# Side-chain substitutions in a minibinder against bacterial dihydrofolate reductase

The target was a bacterial dihydrofolate reductase: MLKSLIVAMASNSVIGDKGEIPWKIPGEQKMFKEITMGHTMIMGRKTHESIGRALPGRTNIVITRQPDYEAPDCIVVHDLKSALQHCQSDESEAFIIGGGQIFQETISSADRIYLTVLPREMPGDTYFPEFSESDYEVIKSNFIDAVEPYHFYIYERIHEN

The starting minibinder was: MTERQREILEELREEYRRFMRLLAEPIEQAKTRRGKRRAVRVFRMQERAFGQFMERLKRRFAQ

A model of the two together, with the target as the first chain:
């Protein structure tokens, strides 16, 4: 099972502000849906609150230590290890969708990073972590020339031998 | 390399140049030293990612 991060970030690496995703990009939401459909998504509590519901057609796992946290139609767990154990046995790829603390916890062991870059600075308090780019090969690079332009990359971890 | 493969590489370079011009604006317009450093870091990351991808694609086209 691959463990993948999927994220959109601004030109200043901002991914969120006060627990919210502060932008909407036409076409990026469709691409996110297409990539994640039929798979497991793993997220922190603040990311679940920002989305506001379980996303259909995908297994939604929320990591929180709040003992009474209710997330309808989601699996609620207390750590990343439990989240990974709740993936179905035939799951090929689990997607970590945020927030910043979970990205920070997982980025050093990620098998893939699906990264969208917006060419605009955004205000925010949460940033995508720096990572060792030399551990990855860039297997996809697409410029999306839309009303809100962006660039999409897939980084894949290099396996020695 | 085929003529179509050469066209693909040039189209990708043109798209890259256009995107990098867009990324240069946040660097010029940054209001704080920290914000500017973050924008420069992302700009450099994109240069490295595109360079690596283009080298990979050229190798595949040469086979």
């Amino acid at each position: 099972m691959l463990k993948s991060l999927i994220v959109a970030m601004a030109s200043n690496s901002v991914i969120g502000d006060k627990g919210e995703i502060p932008w909407k990009i036409p076409g990026e939401q469709k691409m996110f849906k297409e990539i994640t459909m039929g798979h497991t998504m793993i997220m922190g509590r603040k990311t679940h609150e920002s989305i506001g519901r379980a996303l259909p057609g995908r297994t939604n796992i929320v990591i929180t230590r709040q003992p009474d946290y209710e997330a309808p139609d989601c699996i609620v767990v207390h750590d990343l290890k439990s989240a990974l154990q709740h993936c179905q046995s035939d799951e090929s790829e689990a997607f970590i969708i945020g927030g910043g603390q979970i990205f920070q916890e997982t980025i050093s062991s990620a098998d893939r990073i699906y990264l969208t870059v917006l060419p605009r600075e955004m205000p925010g308090d949460t940033y995508f972590p720096e990572f060792s780019e030399s551990d990855y090969e860039v297997i996809k690079s697409n410029f999306i020339d839309a009303v809100e332009p962006y660039h999409f990359y897939i980084y894949e971890r290099i396996h020695e031998n | 390399m085929t003529e179509r493969q050469r066209e693909i590489l040039e189209e990708l370079r043109e798209e890259y140049r256009r995107f990098m011009r867009l990324l240069a604006e946040p660097i010029e317009q940054a209001k704080t030293r920290r914000g500017k450093r973050r924008a420069v870091r992302v700009f450099r990351m994109q240069e490295r990612a595109f360079g690596q991808f283009m080298e990979r694609l050229k190798r595949r086209f040469a086979q």

Every structure here was computed, and every binding outcome was inferred from those models rather than measured.

## Helix 2 beside the target's E133

Predicted affinity for the binder's Q52->R mutant went up. On helix 2, Q52 had hydrogen-bonded to the backbone of the target's Y136 and V138 and rested against E137 and V138. Arginine kept the V138 contact but turned to the target's E133, lying against it and bonding to its backbone. Nearby, the binder's M45 left E133 for the target's M9 and Y155. A long, positive side chain plausibly suited this acidic stretch, and the mutant became the running best.

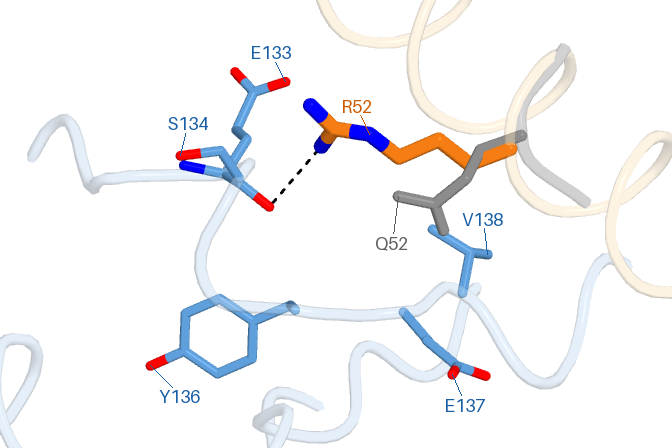
Q52->R beside the target's E133, S134, Y136, E137 and V138, with the old side chain in gray, the new one in orange and target residues in blue. Throughout, dashed lines are the polar contacts of just the one model drawn; only those that persist from model to model count as bonds in the text.

## Helix 1 away from the contact surface

With M20->F/I27->V present, the binder's modelled hold on the target loosened. Neither helix 1 position made lasting contact with the target, before or after. The losses appeared on helix 2, where M45 came away from the target's F131 and Y155, and R52 no longer lay against its E133. An indirect effect on how the helices sat together was possible, but the contacts did not show a cause. The pair was dropped.

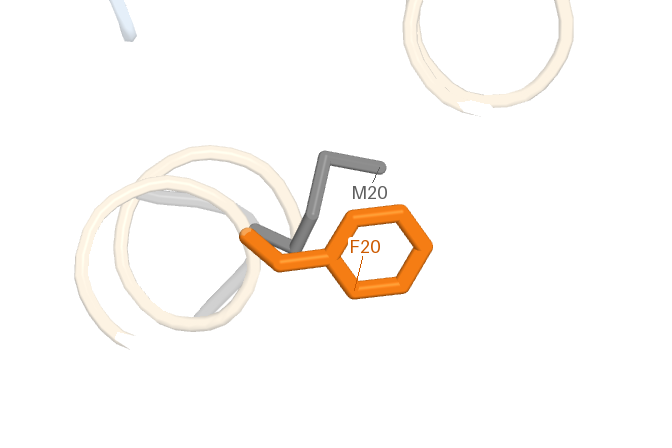
M20->F, with no target residue near enough to be drawn.

## Helix 2 along the target's strands and loops

The E15->Q/R34->E/F43->K/R56->Y mutant was predicted to bind more strongly than the running best. Q15 leaned on the target's F143 just as the glutamate had, and binder positions 34 and 43 stayed out of steady contact. Y56 kept the contact with the target's I139 but gave up the salt bridge to E137, which the binder's R59 took over. Binder L23 slipped off the target's S11, and M45 off its Y155. Covering I139 with a ring while preserving the charge pair may have helped, although no substitution was tested alone. All four were carried forward.

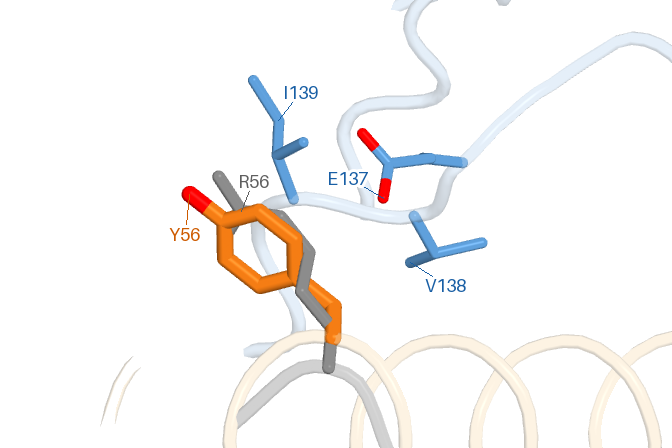
R56->Y beside the target's E137, V138 and I139.

Computed affinity for F53->A/Y56->R fell sharply. The binder's F53 had lain along a target strand, across V138, I139, K140 and S141, whereas alanine reached only V138. R56 regained its salt bridge to the target's E137, and binder M45 picked up the target's E133, without making up the difference. Since earlier designs had accommodated arginine at 56, the missing phenyl ring was the likelier cause. Neither substitution was kept.

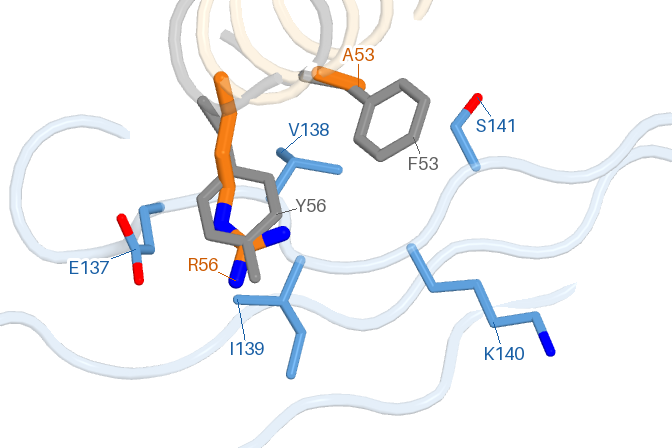
F53->A/Y56->R along the target's E137, V138, I139, K140 and S141.

Once A39->N/R41->S was in place, the predicted hold loosened greatly, and the binder could no longer be placed reliably on the target. In the running best, R41 had formed a hydrogen bond to the target's S13 and a salt bridge to its E130, while A39 only grazed the target's S11 and N12. Serine lacked arginine's reach and charge, and asparagine may have crowded that loop, but there were no trustworthy new contacts to check either idea against. The running best stood.

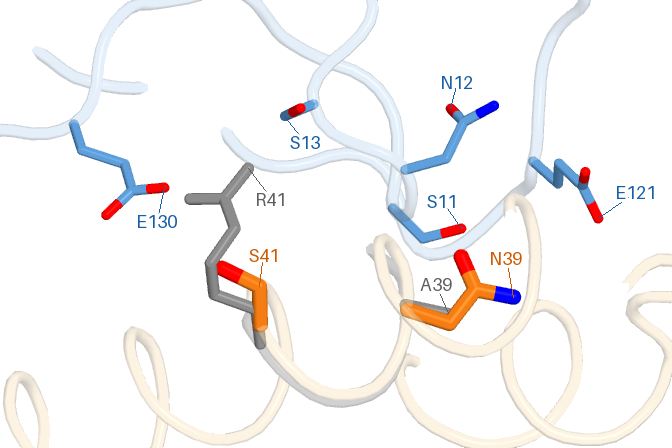
A39->N/R41->S laid onto the earlier design's pose, with the target's S11, N12, S13, E121 and E130.

The G35->H/F50->E/F53->R/Y56->F mutant was modelled as binding far more weakly than the running best and was set aside. H35 skimmed the target's E121, as glycine had, and E50 lost the phenylalanine's faint contact with the target's S141. R53 hydrogen-bonded to the backbone of the target's V138 and I139 but no longer covered K140, while F56 rested on E137 and I139. Binder M45 also traded the target's F131 for E133. Together with the alanine mutant, this suggested that the strand preferred a broad hydrophobic ring at binder position 53, even over new hydrogen bonds, though both mutants carried other changes.

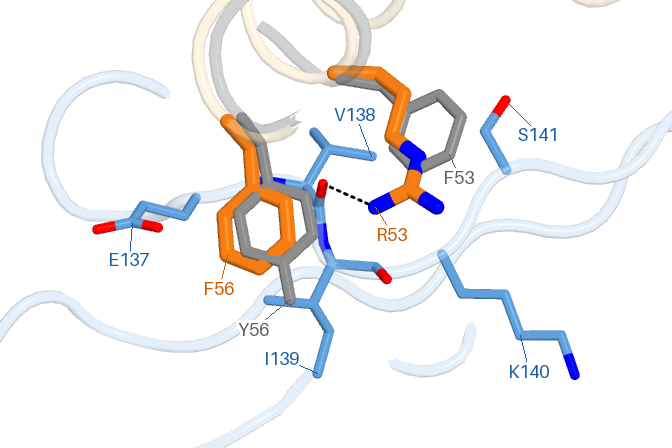
F53->R/Y56->F along the target's E137, V138, I139, K140 and S141.

Predicted affinity for Q46->F dropped steeply. The binder's Q46 had sat against the target's V117 and Y153 and made a hydrogen bond to the tyrosine. With phenylalanine, the binder adopted a different pose in which this position had no stable partner. A bulky ring unable to make that bond apparently did not fit the site, despite its hydrophobic neighbours, and glutamine stayed.

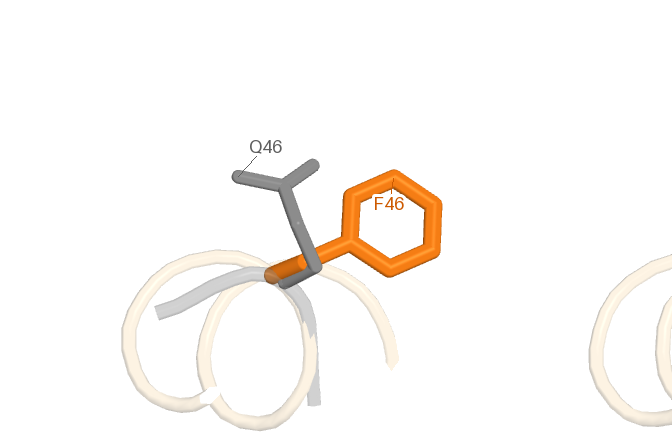
Q46->F with the old binder laid onto the new pose, where no target residue is close enough to show.

With R38->A/R41->H, the expected grip on the target became much looser. R38 had stretched across the target's N12 and Y127, and alanine retained only N12. H41 merely brushed the target's S13 and E130, where arginine had supplied a hydrogen bond and a salt bridge. A new contact between binder V42 and target N12 did not compensate. Shortening these arginines probably put the target's loops out of reach, although their separate contributions were unresolved. Both arginines were retained.

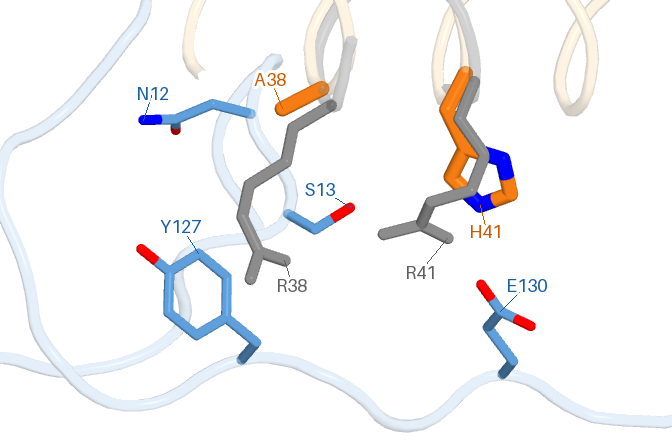
R38->A/R41->H with the target's N12, S13, Y127 and E130.

## Helix 1 and the target's F143 and P119

The Q15->F/R18->L binder was predicted to bind much more weakly than the running best. Both original side chains had rested on the target's F143, and R18 had also formed a salt bridge with its D145. Hydrophobic replacements might have seemed a natural match for F143, but the binder moved to another pose in which neither engaged the target. The contacts did not reveal which substitution drove the move, and both were discarded.

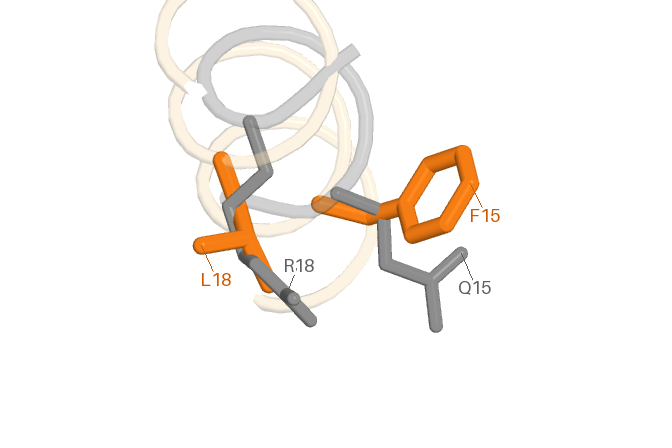
Q15->F/R18->L with the old binder overlaid on the new pose and no target residue within drawing distance.

Modelled affinity for P26->N/R48->N went down. P26 had lain against the target's S11, and N26 hydrogen-bonded to that serine and to the backbone of the target's P119, as well as touching R120. On helix 2, however, N48 scarcely reached the target's E133, so the salt bridge there was lost. Binder M45 gained contact with E133, while binder L22 left the target's F143. The lost charge pair or the loss of proline's rigidity may have outweighed the new bonds. The running best was unchanged.

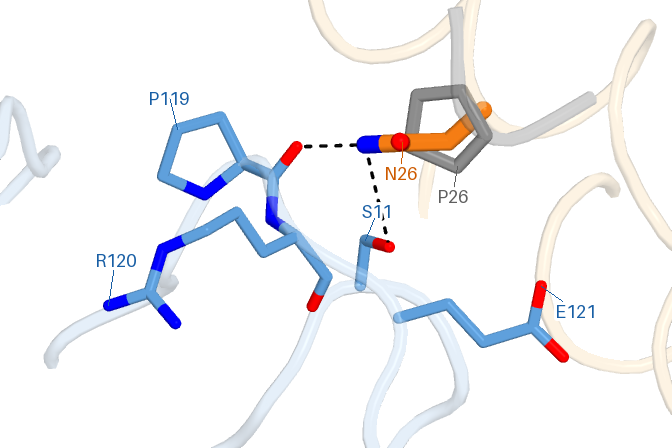
P26->N beside the target's S11, P119, R120 and E121.

With L9->I/E25->R present, the computed hold stayed about the same. Neither helix 1 position engaged the target steadily in either form, and the only gain was some packing between binder R18 and its salt-bridge partner, the target's D145. These positions outside the interface seemed to tolerate the changes, including a charge reversal, but the mutant was not adopted.

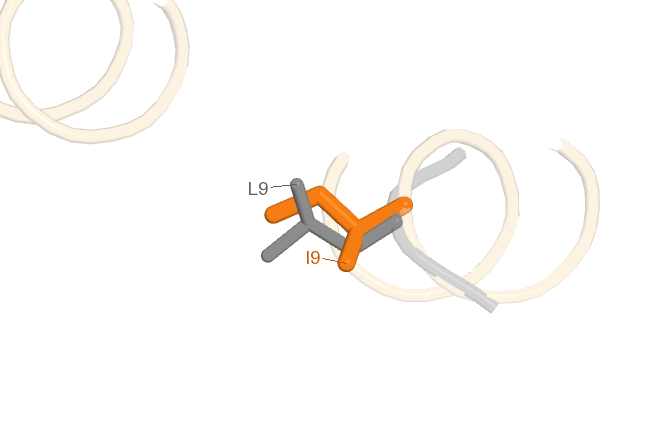
L9->I, with no target residue close enough to appear.

The Q15->M/R18->L/R38->S/Y56->F mutant bound far more weakly than the running best in the prediction. Its pose changed, and none of the substituted residues held on to the target. Gone were the contacts of binder positions 15 and 18 with the target's F143, the salt bridge to D145, the contacts of 38 with N12 and Y127, and that of 56 with I139. A hydrophobic residue at 15 together with L18 had again accompanied a displaced binder, though the helix 2 changes could have contributed. Nothing was carried forward.

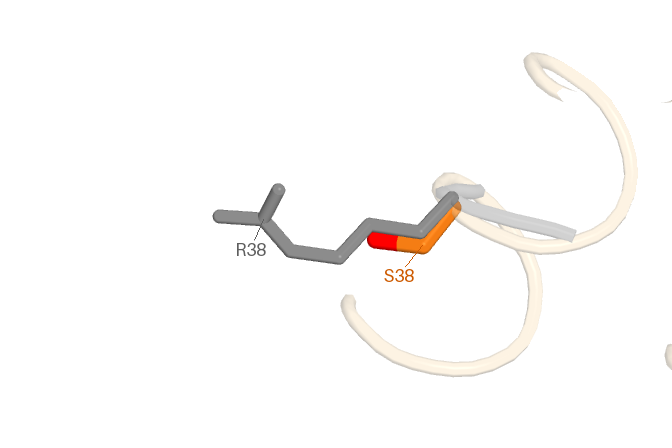
R38->S with the old binder laid onto the new pose and no target residue near enough to draw.

Predicted affinity for R18->V stayed about level. Valine kept the contact with the target's F143 and lost the salt bridge to D145, which implied that the bridge contributed little. Its loss alone was therefore unlikely to explain the two L18 mutants, leaving leucine itself or the accompanying substitutions, notably at 15, as suspects. R18 remained in the running best.

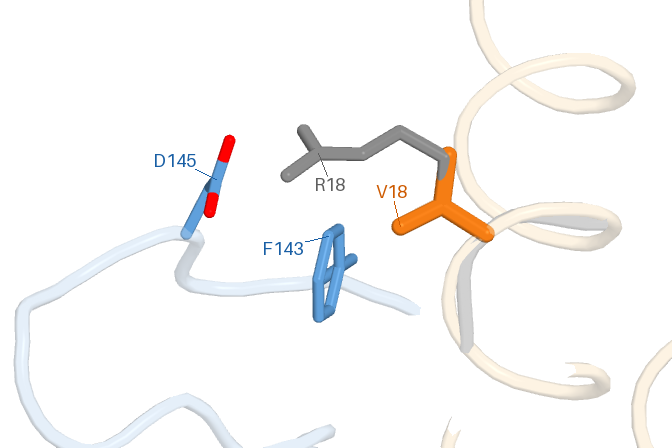
R18->V with the target's F143 and D145.

## The middle of helix 2

With M45->I, the binder's predicted hold loosened. Methionine had reached the target's M9 and F131, whereas isoleucine touched only E133. The shorter, beta-branched side chain probably could not extend to those hydrophobic partners as the flexible methionine did, so M45 was kept.

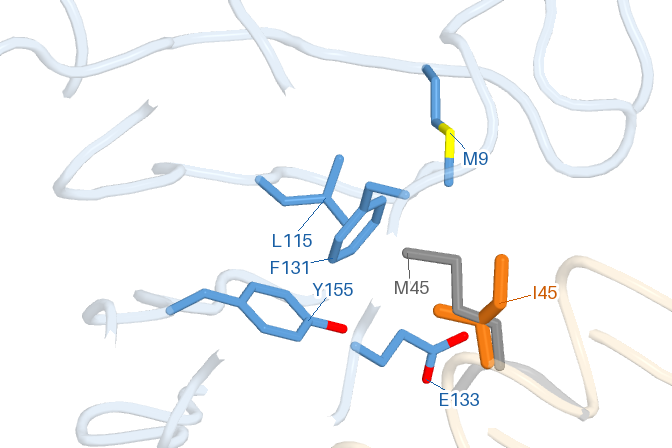
M45->I among the target's M9, L115, F131, E133 and Y155.

The Q46->M/R59->N binder was computed to bind far more weakly than the running best and was dropped. It took a different pose, with neither new residue in steady contact. That removed Q46's contacts with the target's V117 and Y153, including the hydrogen bond, and R59's salt bridge to the target's E137. The result echoed the phenylalanine mutant and suggested a need for a polar group at binder position 46, although the change at 59 may have shared the blame.

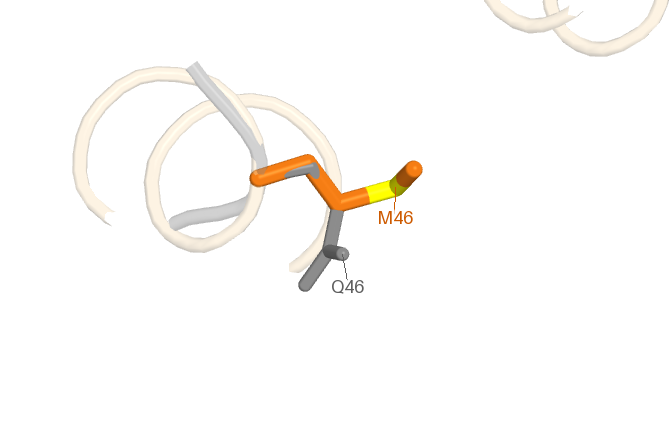
Q46->M with the old binder superposed on the new pose, where no target residue lies close enough to be shown.

## Around the binder's loop and the target's E121

Expected affinity for A30->G fell a long way, and the model gave no dependable placement for the binder. A30, in the loop between the helices, had made only glancing contact with the target's E121, too little to explain the loss. Glycine may have made the turn too flexible to keep the helices aligned. Alanine stayed.

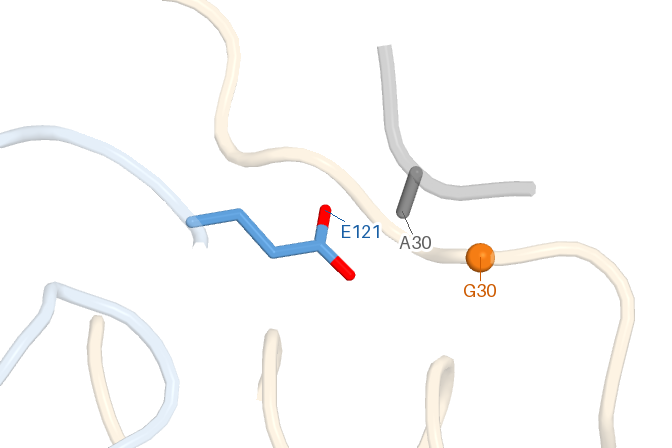
A30->G laid onto the earlier design's pose, beside the target's E121.

With G35->N/Q46->H present, the modelled hold tightened. Where glycine had hardly reached the target's E121, N35 nestled against both N12 and E121 and hydrogen-bonded to each, linking two target loops. The binder's K31 added a backbone hydrogen bond to E121. H46 preserved the hydrogen bond to the target's Y153 while exchanging V117 for H151 as a packing partner, so a ring was apparently acceptable there if it could still make that bond. Binder M45 moved from the target's F131 to L115, and binder V42 lost the target's S13. Neither substitution could be credited alone, and both entered the running best.

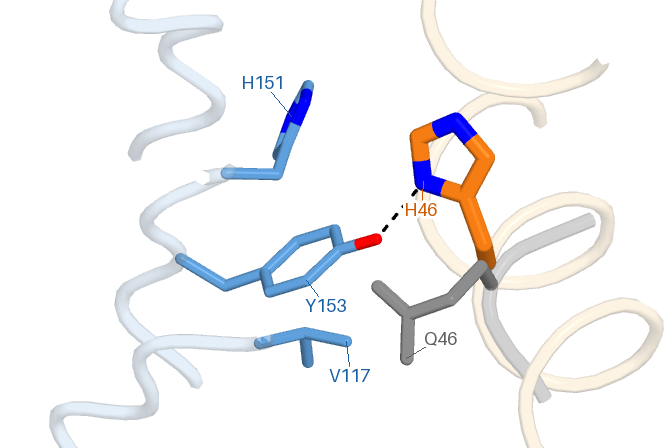
Q46->H with the target's V117, H151 and Y153.

The P26->A mutant was predicted to bind far more weakly than this running best. Near the end of helix 1, proline had fitted against the target's S11 and P119. With alanine the binder shifted pose, and the position lost steady contact. The ring may have supplied both a snug surface and a backbone constraint ahead of the loop, a reading consistent with the earlier N26 mutant. Proline was retained.

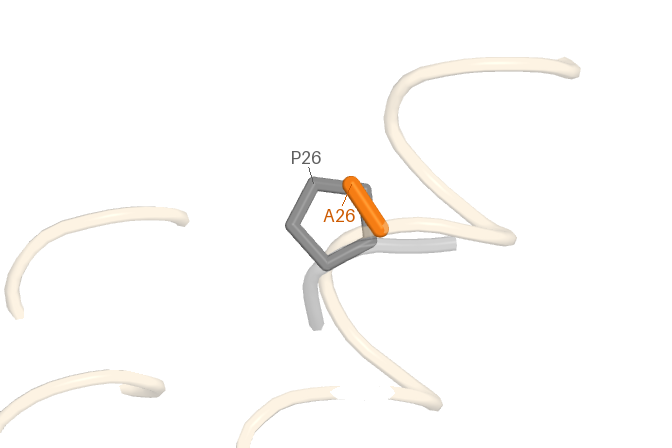
P26->A with the old binder laid onto the new pose and no target residue close enough to include.

## The whole interface

The best design overall carried E15->Q/R34->E/G35->N/F43->K/Q46->H/Q52->R/R56->Y. It was predicted to bind far better than the start, with a confidently modelled interface.

Its sequence was: MTERQREILEELREQYRRFMRLLAEPIEQAKTRENKRRAVRVKRMHERAFGRFMEYLKRRFAQ

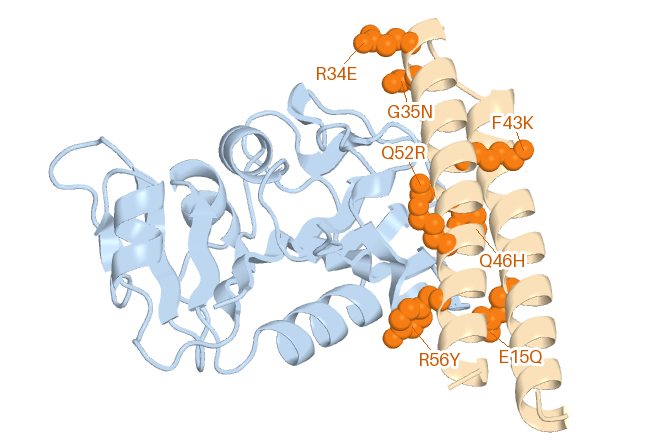
The final complex, with the target in pale blue, the binder in pale orange and side chains that differ from the start as orange spheres.

On helix 1, the predictions favored a hydrophobic face over the target's P119 and F143 region, supplied by F19, L22 and L23, which were never varied. They also favored proline at 26 and alanine over glycine at 30. Binder position 18 accepted either arginine or valine against the target's F143.

On helix 2, they favored asparagine at 35 between the target's N12 and E121, a flexible methionine at 45 reaching its M9, a hydrogen-bonding histidine or glutamine at 46 for its Y153, and phenylalanine at 53 along its V138 to S141 strand, with binder Y56 alongside. Arginines lined the rest of the helix: R38 met the target's Y127, R41 its E130, R48 and R52 its E133, and R59 its E137. Several of these preferences rested on combined substitutions.

The predictions disfavored nonpolar residues at binder position 46, isoleucine at 45, glycine at 30 and replacement of P26. They also went against mutants that removed the F53 ring, shortened those helix 2 arginines or made positions 15 and 18 hydrophobic together.